The starting design is a nanobody, a single antibody domain, set against the protein TerB.

Target sequence: MLGKLKQKLEGSMNRFKGKTDFLEAVCAAAALVAAADGEIEDAEIKATIQGISSNPVLAGAFPSRQIEQTLEQMFERTKGRAGRMGLYGEIDDIKDDPEMAETVYLTALDISESDGQIEPEEKAVLEKIAAKLGLNPANYDV

Starting nanobody: DVQLQESGGGLVQAGGSLRLSCAASGSIFSLSMVGWWRQAPGKEREFVARIFFNGSIFLADSVKGRFTISIDSAENTLALQMNRLKPEDTAVYYCFAVRLSQYWGQGTQVTVSS

Co-folded model of the target and the binder:
Amino acid sequence: MLGKLKQKLEGSMNRFKGKTDFLEAVCAAAALVAAADGEIEDAEIKATIQGISSNPVLAGAFPSRQIEQTLEQMFERTKGRAGRMGLYGEIDDIKDDPEMAETVYLTALDISESDGQIEPEEKAVLEKIAAKLGLNPANYDV
Amino acid sequence: DVQLQESGGGLVQAGGSLRLSCAASGSIFSLSMVGWWRQAPGKEREFVARIFFNGSIFLADSVKGRFTISIDSAENTLALQMNRLKPEDTAVYYCFAVRLSQYWGQGTQVTVSS
């Protein structure tokens, strides 16, 4: 049963295969949310990347090595203000594709909910991601 | 536009079970999010459960362990299995979906008597 659902979900992600701008936007959003509450240690980064890389949105569309390499680059960029501005730029770049934009936002939301309640720092990042994507967070605020 | 229609509501005694279904006009797998909200008389609408397009499930704390949300791909329906029902679960239950906009069903009444 779960295997059939996973196959259907992965098949719906085929439209994103090879779309590097989508991969960059999703990985940028994931890194911003994961690093929202401050500095993240190198050992913690590796475990976090492995967890994010298994997300069906990413795994259904891109090879594992490409996902991990992109995430590594994005996490490094979270360490300074100029880097973080650039990450929001990667997210902004796909705002004119509404399905991509919605997928990016919901993937980031899913990541922040994975360990329970969303922390205030994560919520602030999610609101900024939604703003960059032209999305209304109230549509997804459950 | 997405059209949603709930079914399965009714009257049940405390401790009992009900299964709600929500039929969607298009493929459920084309939706970004599907789920259930509820509204008791005189109260604000309350989140119950949802499934993201990637299969991720989230339930409200008040129903965790008692309610199960699932998709029946063969019937193209969203389901809410409600077990160990309490009088506090009495509400109109709404199916909702998101695809760039929110879409809501008309609601189905669930009444849990003592």

Residues are numbered sequentially along each chain, not by an antibody scheme. All structures and binding outcomes here are computational estimates, and none has been measured.

The binder sits across several target helices. In its CDR1 loop, Phe29 rests on the target's Leu5 and Lys8, and Ser32 hydrogen-bonds to the target's Glu102. In CDR2, Phe52 and Phe53 cover the target's Leu106, Asn54 and Ser56 hydrogen-bond to its Asp110, and Arg50 forms a salt bridge with its Glu113. CDR3 reaches the target's C-terminal end.

Each round modifies the reference, the best design so far, and is compared with it. Substitutions carry forward only when a variant becomes the new reference.

With G55M in round 1, the binder is predicted to grip about as well as before. In CDR2, Gly55 only grazes the target's Leu9, while methionine lies against both Leu5 and Leu9. The added hydrophobic contact brings no evident gain.

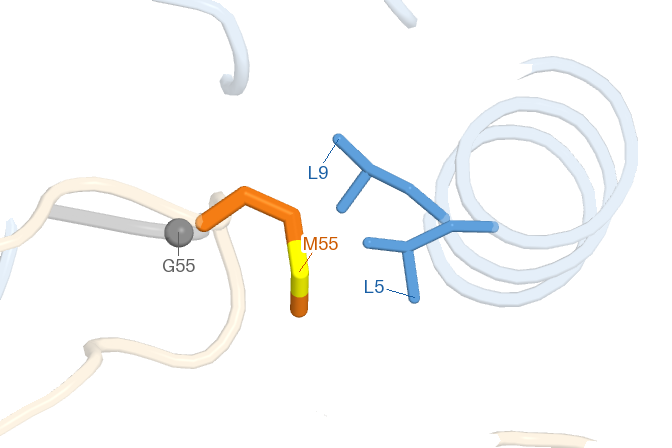
G55M beside the target's Leu5 and Leu9, with the old side chain gray, the new one orange and target residues blue. In every panel, a dashed line is a polar contact in that particular model; some don't hold up in repeat predictions, and the text doesn't count them.

Predicted binding after S32D, in round 2, is far weaker. The variant cannot be placed reliably, but a plausible cause is that serine's hydrogen bond to the target's Glu102 gives way to repulsion between acids.

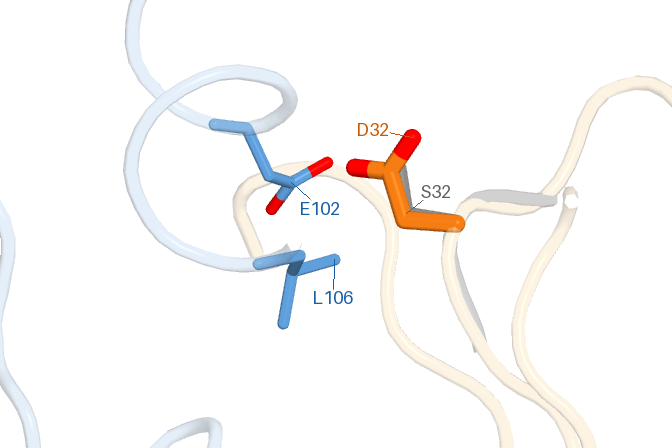
S32D laid onto the earlier design's pose, near the target's Glu102 and Leu106.

In round 3, F53M is expected to associate less readily. The binder's Phe53 contacts the target's Met13, Val57, Thr103 and Leu106. The methionine variant's placement is uncertain, though a flexible chain may fill this site less well than a ring.

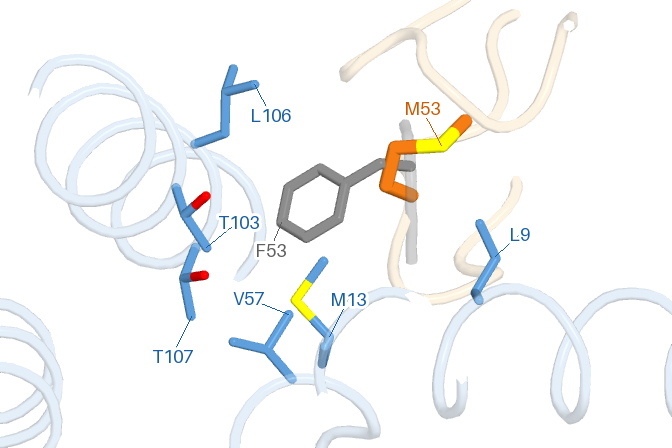
F53M among the target's Met13, Val57, Thr103 and Leu106.

In round 4, N54W greatly stabilizes the modelled complex and becomes the reference. The binder's Asn54 offers just a hydrogen bond to the target's Asp110. Tryptophan keeps it while spreading over the target's Pro56, Val57, Leu106 and Thr107. This broad packing probably outweighs the contacts that the binder's Phe52 and Phe53 give up.

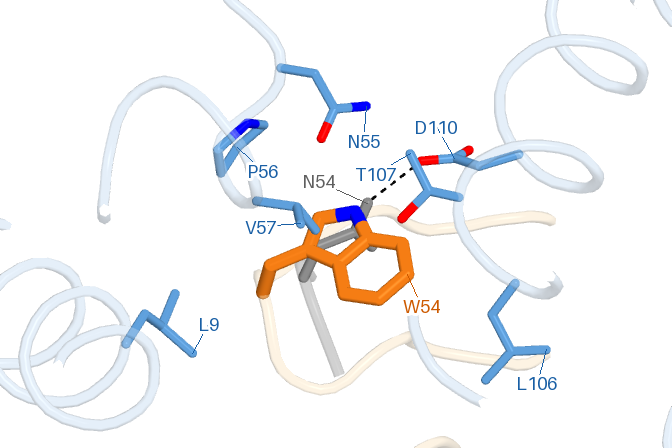
N54W with the target's Pro56, Val57, Leu106, Thr107 and Asp110.

With S32T in round 5, the predicted grip is worse. Threonine keeps the hydrogen bond to the target's Glu102 and adds contact with Leu106. The contacts do not explain the loss, though the extra methyl group may crowd the site.

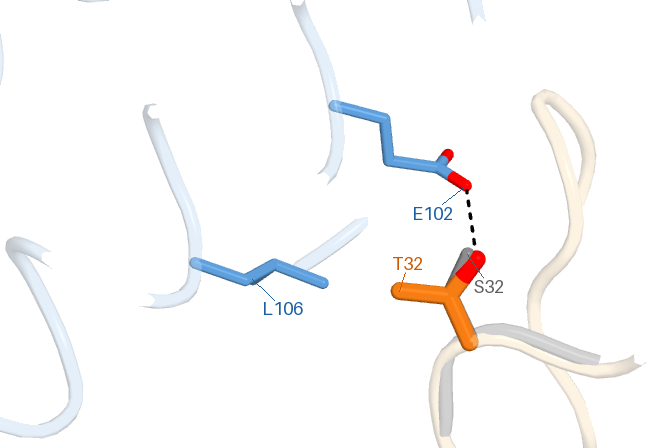
S32T beside the target's Glu102 and Leu106.

Computed binding after F52M, in round 6, is about the same. Methionine meets the target's Leu106 and Asp110 just as phenylalanine does, suggesting that a ring is dispensable here.

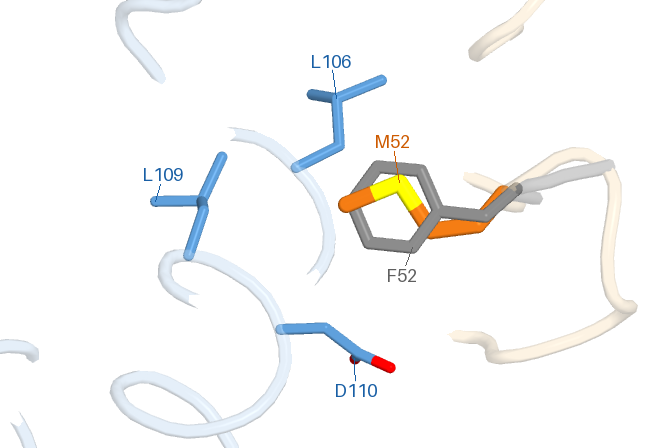
F52M against the target's Leu106, Leu109 and Asp110.

In round 7, S32Y is predicted to associate less readily. Tyrosine hydrogen-bonds to the target's Glu99 instead of Glu102, and the binder's Leu100 loses its packing against that same Glu102. Position 32 seems to have little room to spare.

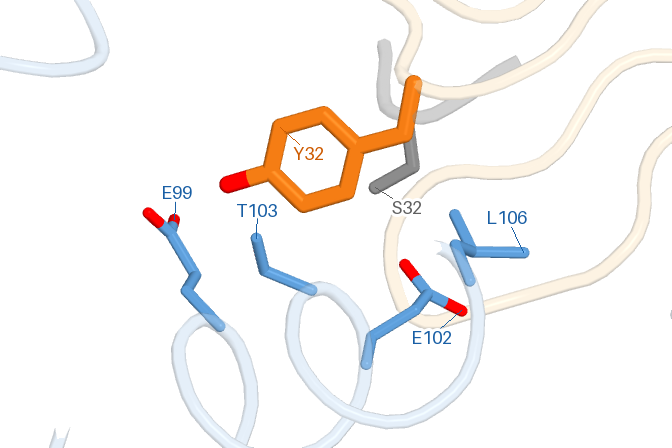
S32Y near the target's Glu99, Glu102, Thr103 and Leu106.

In round 8, S56W strongly destabilizes the modelled complex. Tryptophan touches the target's Gly51, Asn55 and Asp110 but gives up serine's hydrogen bond to Asp110. The added bulk apparently cannot replace that polar contact.

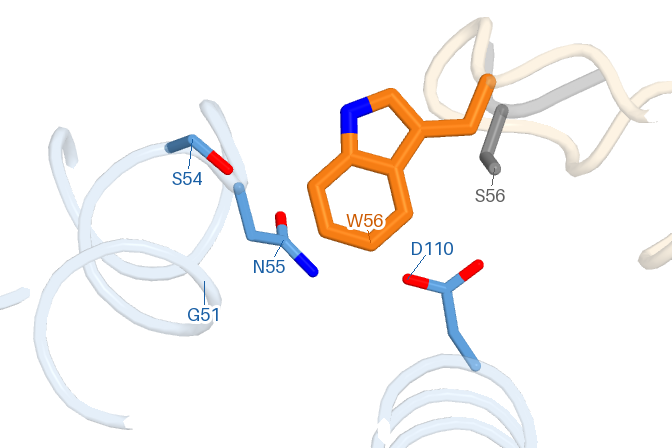
S56W with the target's Gly51, Asn55 and Asp110.

With S32L and F52L together in round 9, the predicted grip is far worse. The binder's Leu32 cannot hydrogen-bond to the target's Glu102, and its Leu52 no longer reaches the target's Leu106. Either loss could matter, and this round cannot separate them.

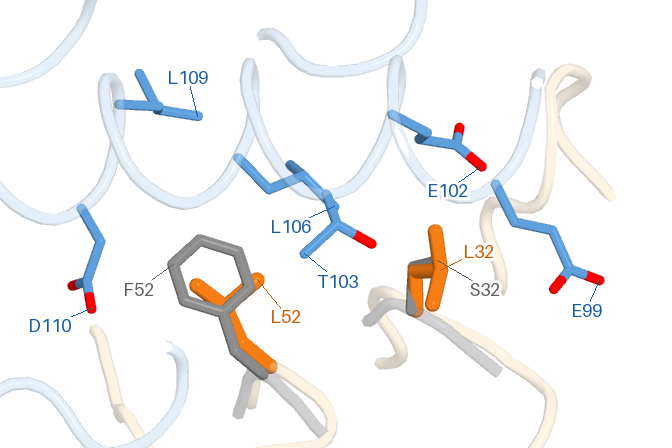
S32L and F52L near the target's Glu102, Leu106 and Asp110.

Expected binding after S56Y and F96I, in round 10, is far weaker. Tyrosine contacts the target's Pro56 and Asp110 but loses the hydrogen bond, while Ile96 in CDR3 retains phenylalanine's contact with the target's Val142. The echo of S56W points toward position 56, although F96I may contribute.

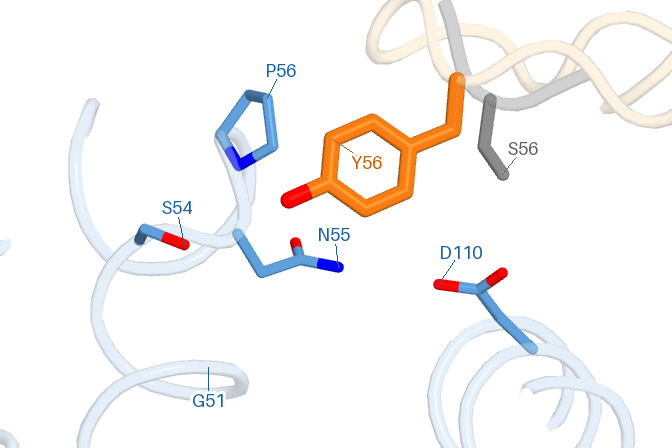
S56Y beside the target's Asn55, Pro56 and Asp110.

In round 11, Q102R is predicted to associate more readily and becomes the reference. The CDR3 glutamine hydrogen-bonds to the backbone of the target's Ala138 and Asn139, whereas arginine reaches that of Asn139 and Asp141. A long, positive hydrogen-bond donor plausibly suits the acidic end of the target chain.

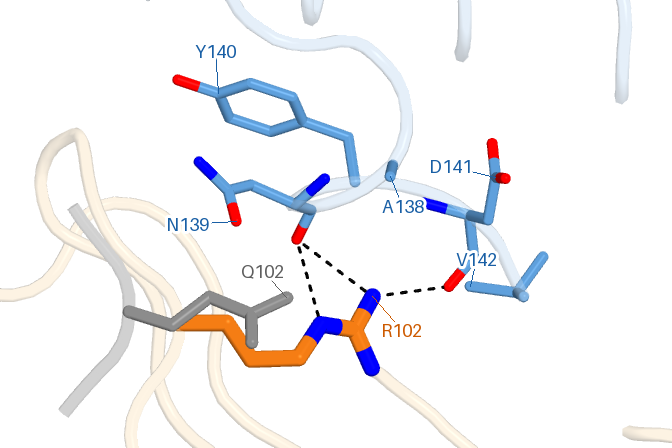
Q102R alongside the target's residues Ala138 to Val142.

In round 12, W54I strongly destabilizes the modelled complex. Isoleucine touches the target's Val57 and Asp110, abandoning tryptophan's contacts with Asn55, Pro56, Leu106 and Thr107. The binder's Arg50 also loses a salt bridge to the target's Asp110. Hydrophobicity alone seems insufficient without the ring's breadth.

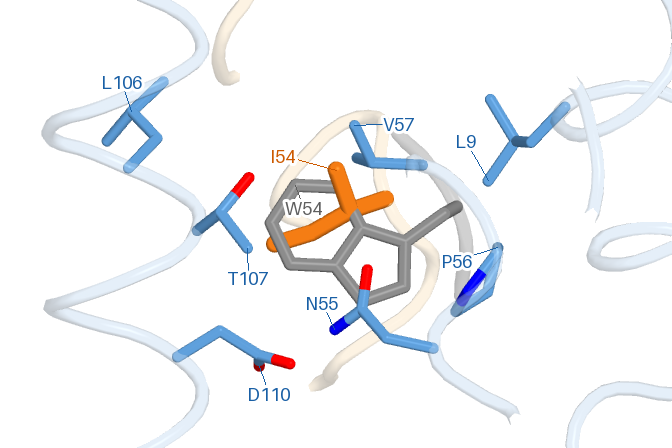
W54I among the target's Asn55, Pro56, Val57, Leu106, Thr107 and Asp110.

With F29D and L100G in round 13, the predicted grip is better, and both enter the reference. Aspartate gives up phenylalanine's packing on the target's Leu5 and Lys8 and only brushes Lys4 and Gln7. Glycine sheds leucine's contacts with the target's Pro98 and Glu102 but keeps a backbone hydrogen bond to Asn139.

Meanwhile, the binder's Ala24, Ser30 and Leu31 gain contacts with the target's N-terminal end. Removing bulk may let the loops settle differently, but neither substitution can be credited alone.

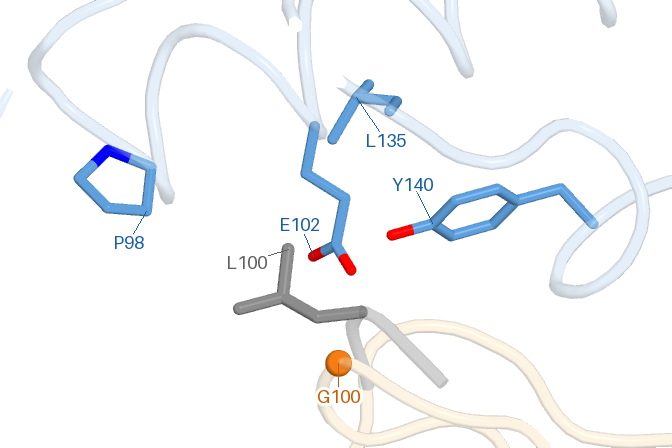
L100G near the target's Pro98, Glu102, Leu135 and Tyr140.

Computed binding after I28L and F53Y, in round 14, is about the same. Leu28 in CDR1 meets the target's Lys4 more fully than isoleucine does. Tyrosine keeps phenylalanine's current contacts with the target's Lys8, Leu9, Ser12 and Val57, adding hydrogen bonds to Ser12 and Thr103. Losses around CDR1 may offset these gains.

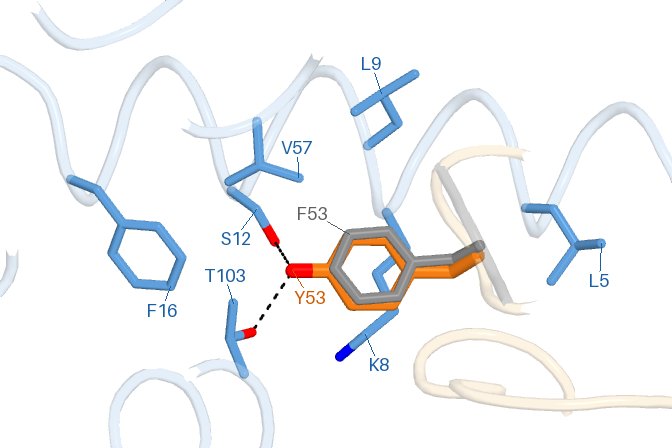
F53Y with the target's Lys8, Leu9, Ser12, Val57 and Thr103.

In round 15, L31M is expected to associate about as readily as the reference. The binder's Leu31 lies against the target's Lys4 and shares a backbone hydrogen bond with it, while methionine merely skims Lys8. These contacts therefore seem replaceable.

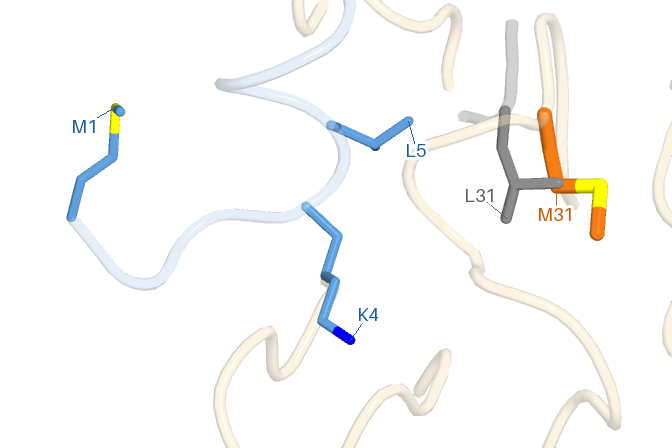
L31M beside the target's Met1, Lys4 and Leu5.

In round 16, R50H and S56R together strongly destabilize the predicted complex, leaving no dependable placement. In the reference, the binder's Arg50 forms salt bridges with the target's Asp110 and Glu113, and its Ser56 hydrogen-bonds to Asp110. Histidine is shorter and mostly neutral, and arginine may be too large at 56, so either could be responsible.

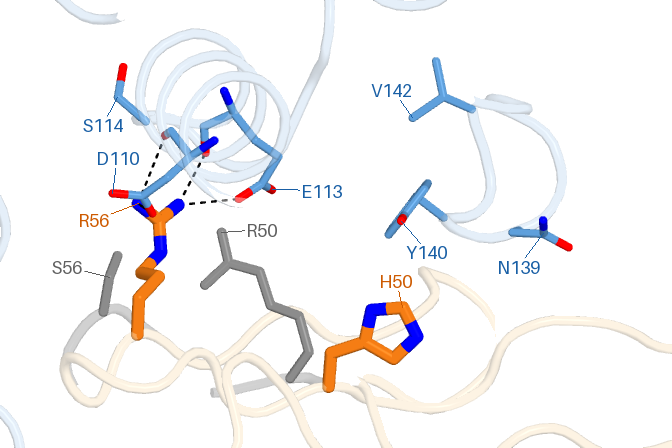
R50H and S56R with the target's Asp110, Glu113 and Val142.

With F53A in round 17, the predicted grip is worse. Alanine retains contact with the target's Leu9 but loses Lys8, Ser12 and Val57, and the binder shifts. Together with the methionine and tyrosine variants, this suggests that an aromatic ring helps seat it.

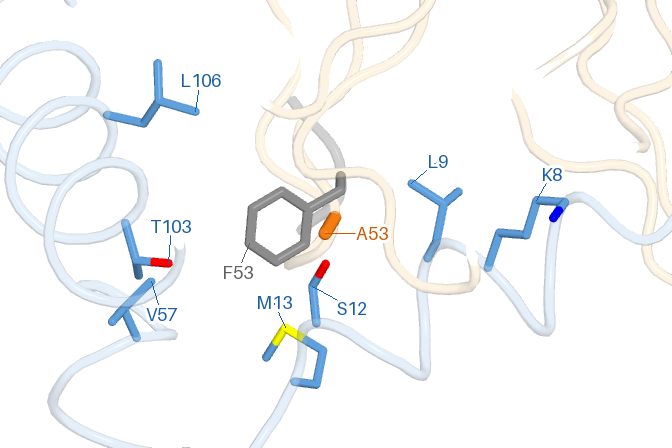
F53A among the target's Lys8, Leu9, Ser12 and Val57.

Modelled binding after S30D, in round 18, is about the same. In CDR1, aspartate turns serine's contact with the target's Lys8 into a salt bridge, but also approaches the target's Glu99. Attraction and repulsion may roughly cancel.

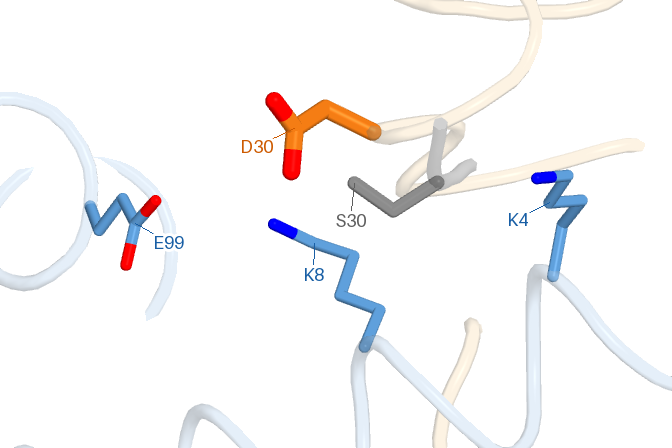
S30D with the target's Lys4, Lys8 and Glu99.

The best design is the reference from round 13, carrying F29D, N54W, L100G and Q102R. It is predicted to bind far better than the start, and its interface is modelled with confidence.

Final nanobody: DVQLQESGGGLVQAGGSLRLSCAASGSIDSLSMVGWWRQAPGKEREFVARIFFWGSIFLADSVKGRFTISIDSAENTLALQMNRLKPEDTAVYYCFAVRGSRYWGQGTQVTVSS

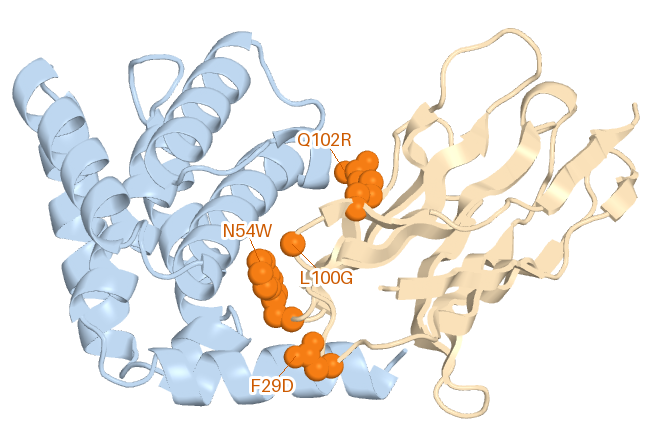
The whole final complex, with the target pale blue, the binder pale orange and side chains that differ from the start as orange spheres.

The predictions favor a binder anchored by CDR2. Position 54 wants a broad tryptophan across the target's Pro56, Val57, Leu106 and Thr107, position 53 wants an aromatic ring, and position 52 accepts phenylalanine or methionine. Small hydrogen-bonding serines are preferred at binder positions 32 and 56, facing the target's Glu102 and Asp110.

Arginine is favored at binder position 102, against the target's C-terminal backbone, and looks worth keeping at 50, beside the target's Asp110 and Glu113, although it is never changed alone. The binder's Asp29 and Gly100 are supported only as a pair. The predictions argue against acid or extra bulk at 32, large side chains at 56, and giving up the rings at 53 and 54.